Researcher: The target is heat shock protein 15: MRLDKWLWAARFYKTRRLAVEAIEKHQVSVNGDNAKPARMIKIGDTLVIEKAGETFVIIIDDLSEVRGPAPKAQLLYHETEESLAKRLADREMRKLVHAPKPDKAPDKKDRQLLRKMRHSHE

The starting antibody Fv, numbered sequentially along each chain, is: VH: QVQLVQSGAEVKKPGASVKVSCKGSGYIFKYVSIHWVRQAPGQRLEWIGEIFPQVLSIKYNQKFKGRVTLTVDISASTAYMELSSLRSEDTAVYYCARNSYGGSAGGGLDIWGQGTLVTVSS VL: DVVMTQSPLSLPVTPGEPASISCRSSQSVLYYKYHTYLNWYLQKPGQSPQLLIYGASNRYSGVPDRFSGSGSGTDFTLKISRVEAEDVGVYYCMQTVQSPRTFGQGTKVEIK

Backbone model:
């Protein structure tokens, strides 16, 4: 199965084009190597995904050509314990530093998008 | 092509420390975990720990906890293992090895350094 | 810790004949549904270990097809269909399902 389609189906990127762009920018590696969007992936492959200032180290558990809702998409992979622990620790450090409030609150659409992005990759 | 090159043999007295280096080349160093494994004369292989450079994820064999420190210098593509409070039973050949599946333990240790003999004697 | 037990510990062989090495784990090495984290290595005299088999049954690139791995759960086997003189050394199984990662005792294969 193609890497770019899987990344979209697993909800790492909202569109397949965004997945292709991320791969071409070397933000996604497969088993420690740079990949092309058409790279054929398999169950057991390890992806390292650099996204939004975070690093995800995930293992492919299943293949799907269909982008389902977040709970089903999360069945396609699991994050390594060490990767998850690092991301959670980094989030705790950010809470210890008071984040500046934005001059304007995000609108409803922006808040929904931010929740979806955080939820689908945590 | 892919290569791990270790520092030279060391002779130490009990109570001292040793720091072994492991320089990687021919792959994307930061996306591949480095494992450390030792072998005392006539004994089995013994896993010391592992480090994944990109997220600085470290695991230690509890047998060595408190005495071993794993570090990396990503810009130099080099991993380090420091073992302190050396004892005569720490006399061994120390290997570094990389994981063929990057950050996942599923692919095996496909490239090994040449080994570094550390001798601890009074 | 997951204890890895190899049998036999010493295996004298005649070139051209088959050889078989057993590895048993004290716990399942099945990781998360489908992933079996069981590897085999050969350490030739005076050399670093080399990967032969990963995931219980997958030959590493460049490993001759006379080597094959099989097994599941807690019981695993490495087979050499026709032993060659270059196959002498110590064979290790390794589990990577849990920390610490652990090796078997080794099986010394030598020519009769």
């Amino acid at each position: 199965m193609r890497l770019d389609k899987w990344l979209w189906a697993a909800r790492f990127y909202k569109t397949r084009r965004l997945a292709v762009e991320a791969i071409e920018k070397h933000q996604v590696s497969v088993n420690g190597d740079n990949a092309k969007p058409a790279r054929m992936i398999k169950i057991g492959d390890t992806l390292v995904i650099e996204k939004a200032g975070e690093t995800f180290v995930i293992i492919i558990d299943d293949l799907s050509e269909v982008r389902g809702p977040a709970p089903k998409a999360q069945l396609l992979y699991h994050e390594t314990e060490e990767s998850l622990a690092k991301r959670l620790a980094d989030r705790e450090m950010r809470k210890l530093v008071h984040a500046p409030k934005p001059d304007k609150a995000p609108d409803k659409k922006d808040r929904q998008l931010l929740r979806k992005m955080r939820h689908s990759h945590e | 092509q892919v290569q791990l090159v270790q520092s030279g043999a060391e002779v130490k007295k009990p109570g001292a420390s040793v720091k072994v280096s492991c320089k990687g080349s021919g792959y994307i160093f930061k996306y591949v975990s480095i494992h450390w494994v030792r072998q005392a004369p006539g004994q089995r292989l013994e896993w010391i720990g592992e480090i994944f450079p990109q997220v600085l994820s470290i695991k230690y064999n509890q047998k060595f906890k408190g005495r071993v420190t794993l570090t990396v210098d990503i810009s130099a593509s080099t991993a380090y293992m420091e073992l302190s409070s050396l004892r005569s039973e720490d006399t061994a050949v120390y290997y570094c090895a990389r994981n063929s599946y990057g950050g996942s333990a599923g692919g095996g240790l496909d490239i090994w350094g040449q080994g570094t003999l550390v001798t601890v004697s009074s | 810790d997951v204890v890895m037990t190899q049998s036999p510990l010493s295996l004298p062989v005649t070139p051209g004949e088959p050889a078989s090495i057993s590895c048993r784990s004290s716990q399942s090495v099945l990781y998360y549904k489908y992933h079996t984290y069981l590897n085999w290595y050969l350490q030739k005299p005076g050399q670093s270990p080399q990967l032969l088999i990963y995931g219980a049954s997958n030959r590493y690139s460049g490993v001759p097809d006379r080597f094959s791995g099989s097994g599941s759960g807690t019981d695993f086997t490495l087979k050499i269909s026709r032993v060659e003189a270059e196959d002498v050394g110590v064979y290790y199984c390794m589990q990577t399902v849990q920390s610490p990662r652990t090796f078997g005792q080794g099986t010394k294969v030598e020519i009769k």

Modeller: The structures and binding effects here are all predictions, so experiments might show something different.

Researcher: What does light Tyr31Leu + Tyr32Phe do in CDR-L1?

Modeller: It is expected to hurt. Both tyrosines lie against target His78, and light Tyr32 also meets target Asp61. The mutant cannot be placed reliably, so its contacts offer no explanation, and neither mutation can be blamed alone.

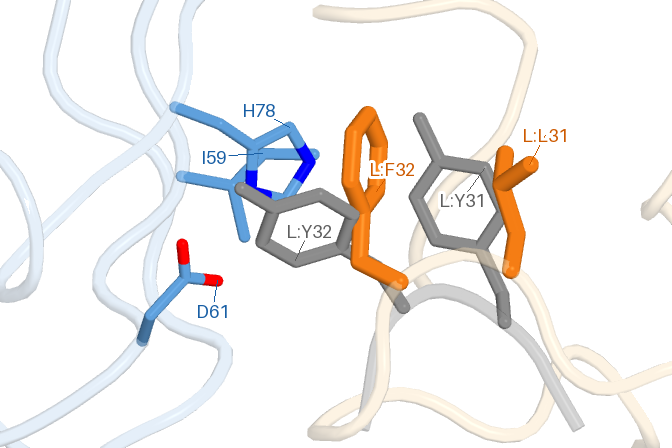
Light Tyr31Leu + Tyr32Phe, with old side chains gray, new ones orange, and target Ile59, Asp61 and His78 blue. Only one of the repeated predictions is pictured each time, with dashes for its possible hydrogen bonds; the text follows the consensus of the predictions, so the two can differ.

Researcher: And light Ser99Val, in CDR-L3?

Modeller: Predicted affinity rises sharply, and this mutant becomes the baseline. Neither residue touches the target consistently, but light Tyr31 gains contact with target Ile59, and light Tyr34 hydrogen-bonds to the backbone of target Asp61. Valine may act indirectly by settling CDR-L1.

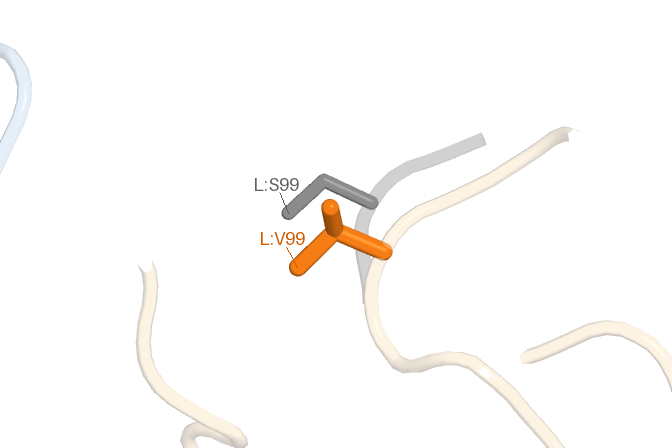
Light Ser99Val, with no target residue close enough to show.

Researcher: What about heavy Gly103Ile, in CDR-H3?

Modeller: That is expected to be a much weaker binder. Glycine only grazes target Thr46, Val57 and Thr80. Isoleucine rests against the latter two, but neighbouring heavy Ser104 loses its hydrogen bond and packing with target Thr46. The added bulk probably displaces the loop.

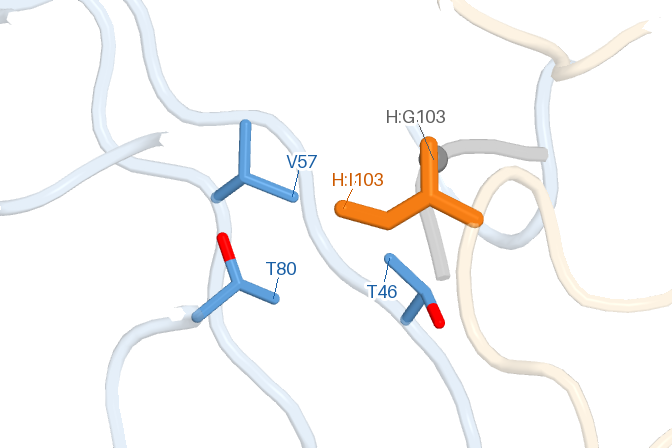
Heavy Gly103Ile beside target Thr46, Val57 and Thr80.

Researcher: How does heavy Ile28Ala + Tyr31Gly fare in CDR-H1?

Modeller: Predicted affinity falls steeply. The isoleucine touches target Asp33 and Asn34, while the tyrosine covers target Ser29, Gly32 and Val48 and hydrogen-bonds to Glu50. Their small replacements hardly reach the surface, which likely explains the loss, though their shares cannot be separated.

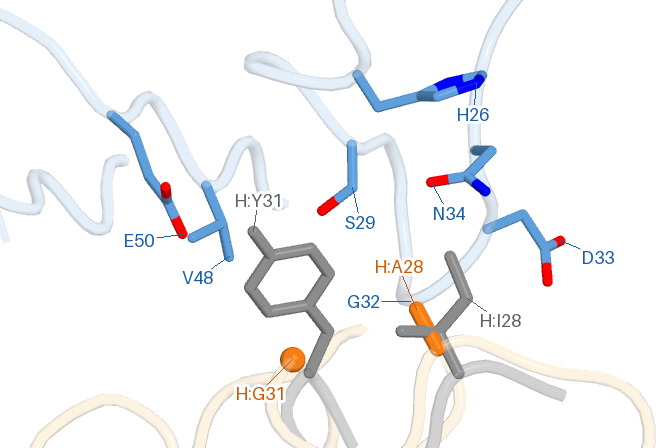
Heavy Ile28Ala + Tyr31Gly near target Ser29, Gly32, Asp33, Asn34, Val48 and Glu50.

Researcher: Back in CDR-L1, what happens with light Tyr32Arg?

Modeller: This mutation is expected to hurt. Arginine keeps tyrosine's contact with target His78 but loses Asp61, despite their opposite charges. Light Tyr31 also leaves target Ile59, and heavy Ser104 lets go of target Thr46, so the cost may arise partly elsewhere.

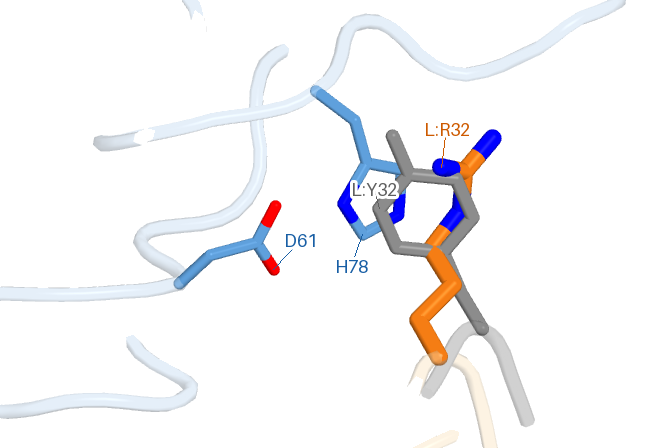
Light Tyr32Arg with target Asp61 and His78.

Researcher: And light Tyr32Gly?

Modeller: Predicted affinity falls. Glycine replaces neither of the ring's contacts, with target Asp61 and His78. Light Tyr31 and Tyr34 also lose their hydrogen bonds to that patch, suggesting a looser loop.

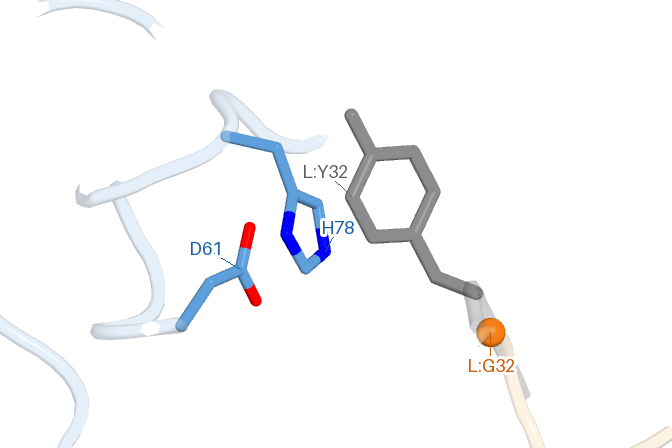
Light Tyr32Gly with target Asp61 and His78.

Researcher: In CDR-H2, what does heavy Val55Trp + Ser57Lys do?

Modeller: The pair is expected to hurt badly. Tryptophan keeps valine's contacts with target Thr55 and Lys86 and adds Val57 and Ser83. Lysine trades serine's contact with target Glu82 for a hydrogen bond to His121. Meanwhile, heavy Phe52 and Lys59 lose packing, and heavy Ser104 loses its bond to target Thr46. Either larger residue could be disturbing the fit.

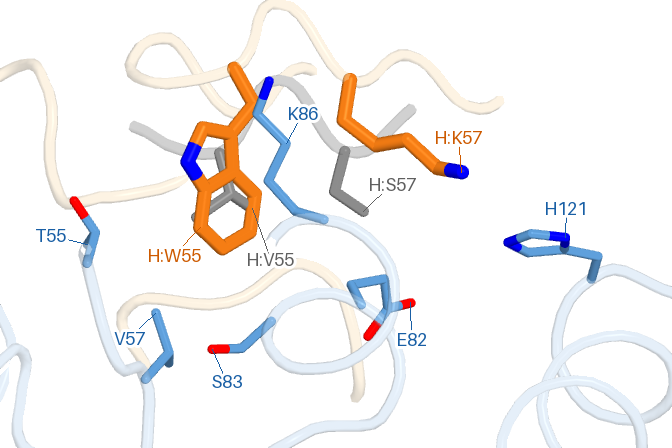
Heavy Val55Trp + Ser57Lys among target Thr55, Val57, Glu82, Ser83, Lys86 and His121.

Researcher: What about light His35Arg, in CDR-L1?

Modeller: A far weaker binder is expected. Histidine sits against target Ile59 and hydrogen-bonds to Asp61. Arginine forms a salt bridge with that aspartate but gives up Ile59, while heavy Tyr101 and Ser104 lose target Asn31 and Thr46, respectively. A compact fit seems to matter more here than charge pairing.

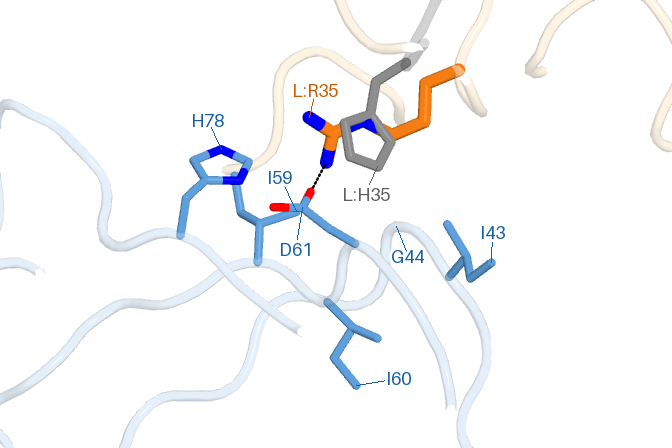
Light His35Arg near target Ile59, Asp61 and His78.

Researcher: And heavy Phe52Leu, in CDR-H2?

Modeller: Predicted affinity falls a long way. Phenylalanine makes a hydrophobic contact with target Val57, whereas leucine finds no lasting partner. Heavy Gln54 also switches its hydrogen bond from target Glu50 to Thr55, so the ring may help position the loop.

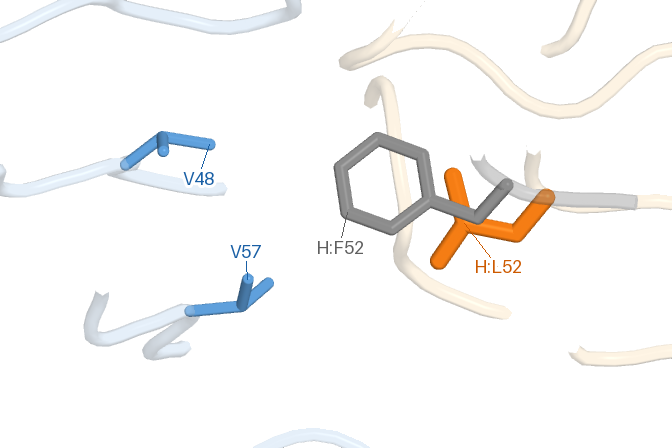
Heavy Phe52Leu beside target Val48 and Val57.

Researcher: How about heavy Val55Leu, in the same loop?

Modeller: It is expected to help, and joins light Ser99Val in the baseline. Leucine retains target Thr55 and Lys86 and reaches Ser83. That modest extension plausibly fills the space between strand and helix better, even though light Tyr31 loses contacts elsewhere.

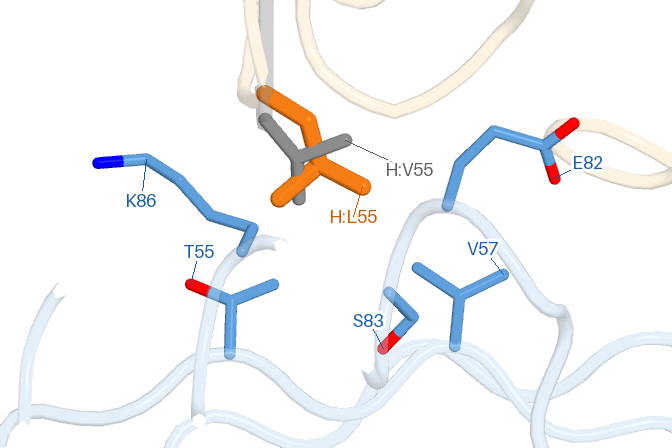
Heavy Val55Leu among target Thr55, Val57, Glu82, Ser83 and Lys86.

Researcher: What does heavy Tyr31Asn do in CDR-H1?

Modeller: Predicted affinity holds about level, so the baseline stays. Asparagine gives up tyrosine's hydrogen bond to target Glu50, makes one to Ser29 and still touches Val48. One polar contact may compensate for the other.

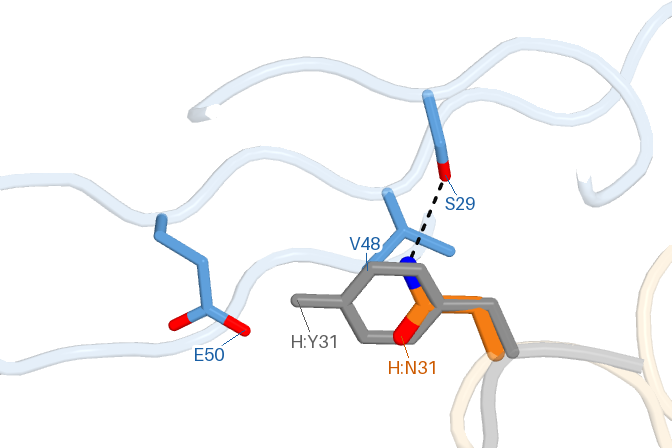
Heavy Tyr31Asn with target Ser29, Val48 and Glu50.

Researcher: And next door, heavy Val32Ile?

Modeller: This mutant is expected to be a much weaker binder. Both side chains lie against target Gly32, and the contacts do not explain the drop.

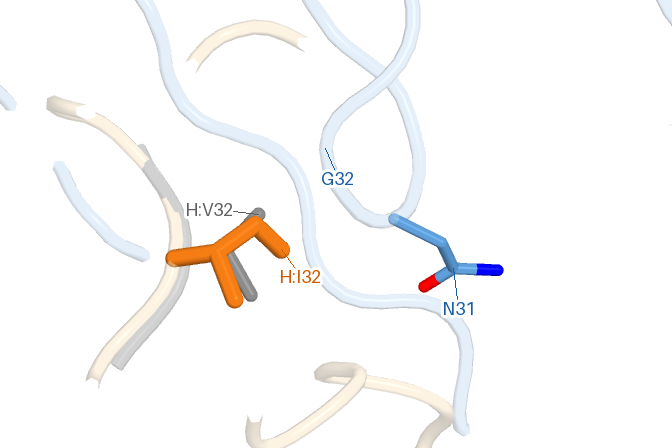
Heavy Val32Ile beside target Asn31 and Gly32.

Researcher: What about heavy Tyr31Arg + Val32His?

Modeller: Predicted affinity rises, and both mutations enter the baseline. Arginine replaces tyrosine's hydrogen bond to target Glu50 with a salt bridge, hydrogen-bonds to Ser29 and keeps Val48. Histidine preserves valine's contact with target Gly32 and adds a hydrogen bond to its backbone. Heavy Leu55 now touches target Val57, while heavy Phe52 no longer does. Better polar pairing may explain the gain, but neither mutation can be credited alone.

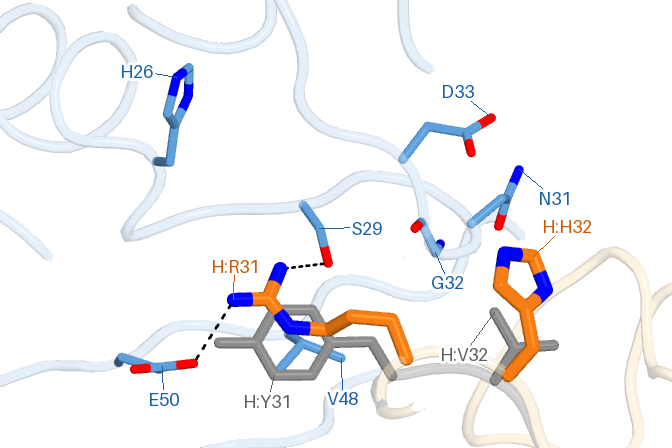
Heavy Tyr31Arg + Val32His near target Ser29, Gly32, Val48 and Glu50.

Researcher: On this baseline, what does light Tyr32Arg do?

Modeller: Predicted affinity is essentially unchanged, and tyrosine stays. Arginine again loses target Asp61, but now hydrogen-bonds to His78, and heavy Ser104 loses no contact. Either difference could explain why the earlier penalty is absent.

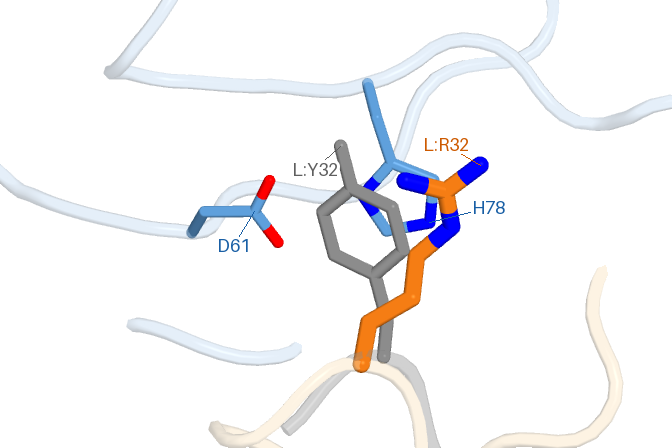
Light Tyr32Arg beside target Asp61 and His78.

Researcher: And heavy Leu56Thr, in CDR-H2?

Modeller: It is expected to make little difference and is not kept. Neither residue engages the target consistently. Heavy Arg31 gains a hydrogen bond to target Asn34, while it and heavy Gln54 lose some packing, perhaps an even trade.

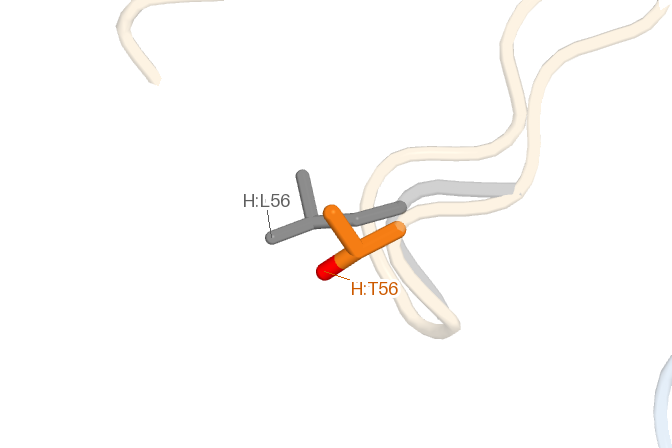
Heavy Leu56Thr, with the old binder overlaid on the new pose and no target residue close enough to show.

Researcher: Which design comes out best overall?

Modeller: The one carrying light Ser99Val and heavy Tyr31Arg + Val32His + Val55Leu, which is expected to be a much stronger binder than the start and has a confidently modelled interface: VH: QVQLVQSGAEVKKPGASVKVSCKGSGYIFKRHSIHWVRQAPGQRLEWIGEIFPQLLSIKYNQKFKGRVTLTVDISASTAYMELSSLRSEDTAVYYCARNSYGGSAGGGLDIWGQGTLVTVSS VL: DVVMTQSPLSLPVTPGEPASISCRSSQSVLYYKYHTYLNWYLQKPGQSPQLLIYGASNRYSGVPDRFSGSGSGTDFTLKISRVEAEDVGVYYCMQTVQVPRTFGQGTKVEIK

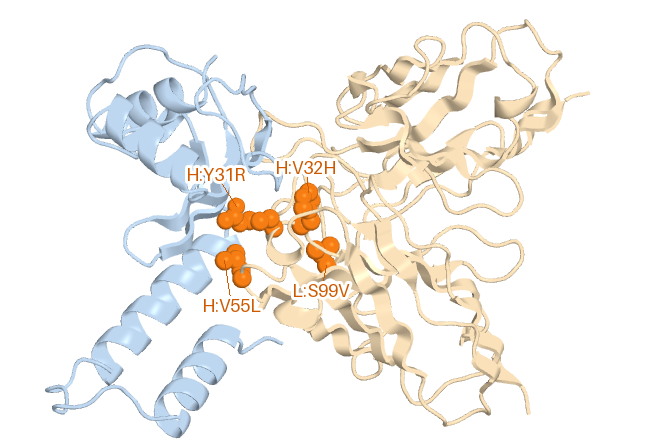
The whole final complex, with the target pale blue, the binder pale orange and side chains that differ from the start as orange spheres.

Researcher: What does this target want from a binder?

Modeller: In CDR-H1, the predictions favor heavy Arg31 and His32 together, combining packing with polar bonds to target Ser29, Glu50 and the Gly32 backbone. In CDR-H2, they favor an aromatic ring at heavy 52 and a medium-sized hydrophobic leucine at heavy 55. Heavy Lys30 and Gln54 also engage target Glu50, and heavy Lys59 pairs with target Glu82, though no mutant tests those positions.

In CDR-H3, they favor glycine at heavy 103, with heavy Tyr101 against target Asn31 and Gly44, and heavy Ser104 bonded to target Thr46, a link that several mutants with lower predicted affinity lose. Around target Ile59, Asp61 and His78, they favor the rings of light Tyr31, Tyr32, Tyr34 and His35, perhaps supported indirectly by light Val99.

They argue against isoleucine at heavy 32 or 103, shrinking heavy 28 and 31 together, pairing heavy Trp55 with Lys57, glycine at light 32 and arginine at light 35. An added contact or salt bridge can come with lower predicted affinity when existing contacts are displaced.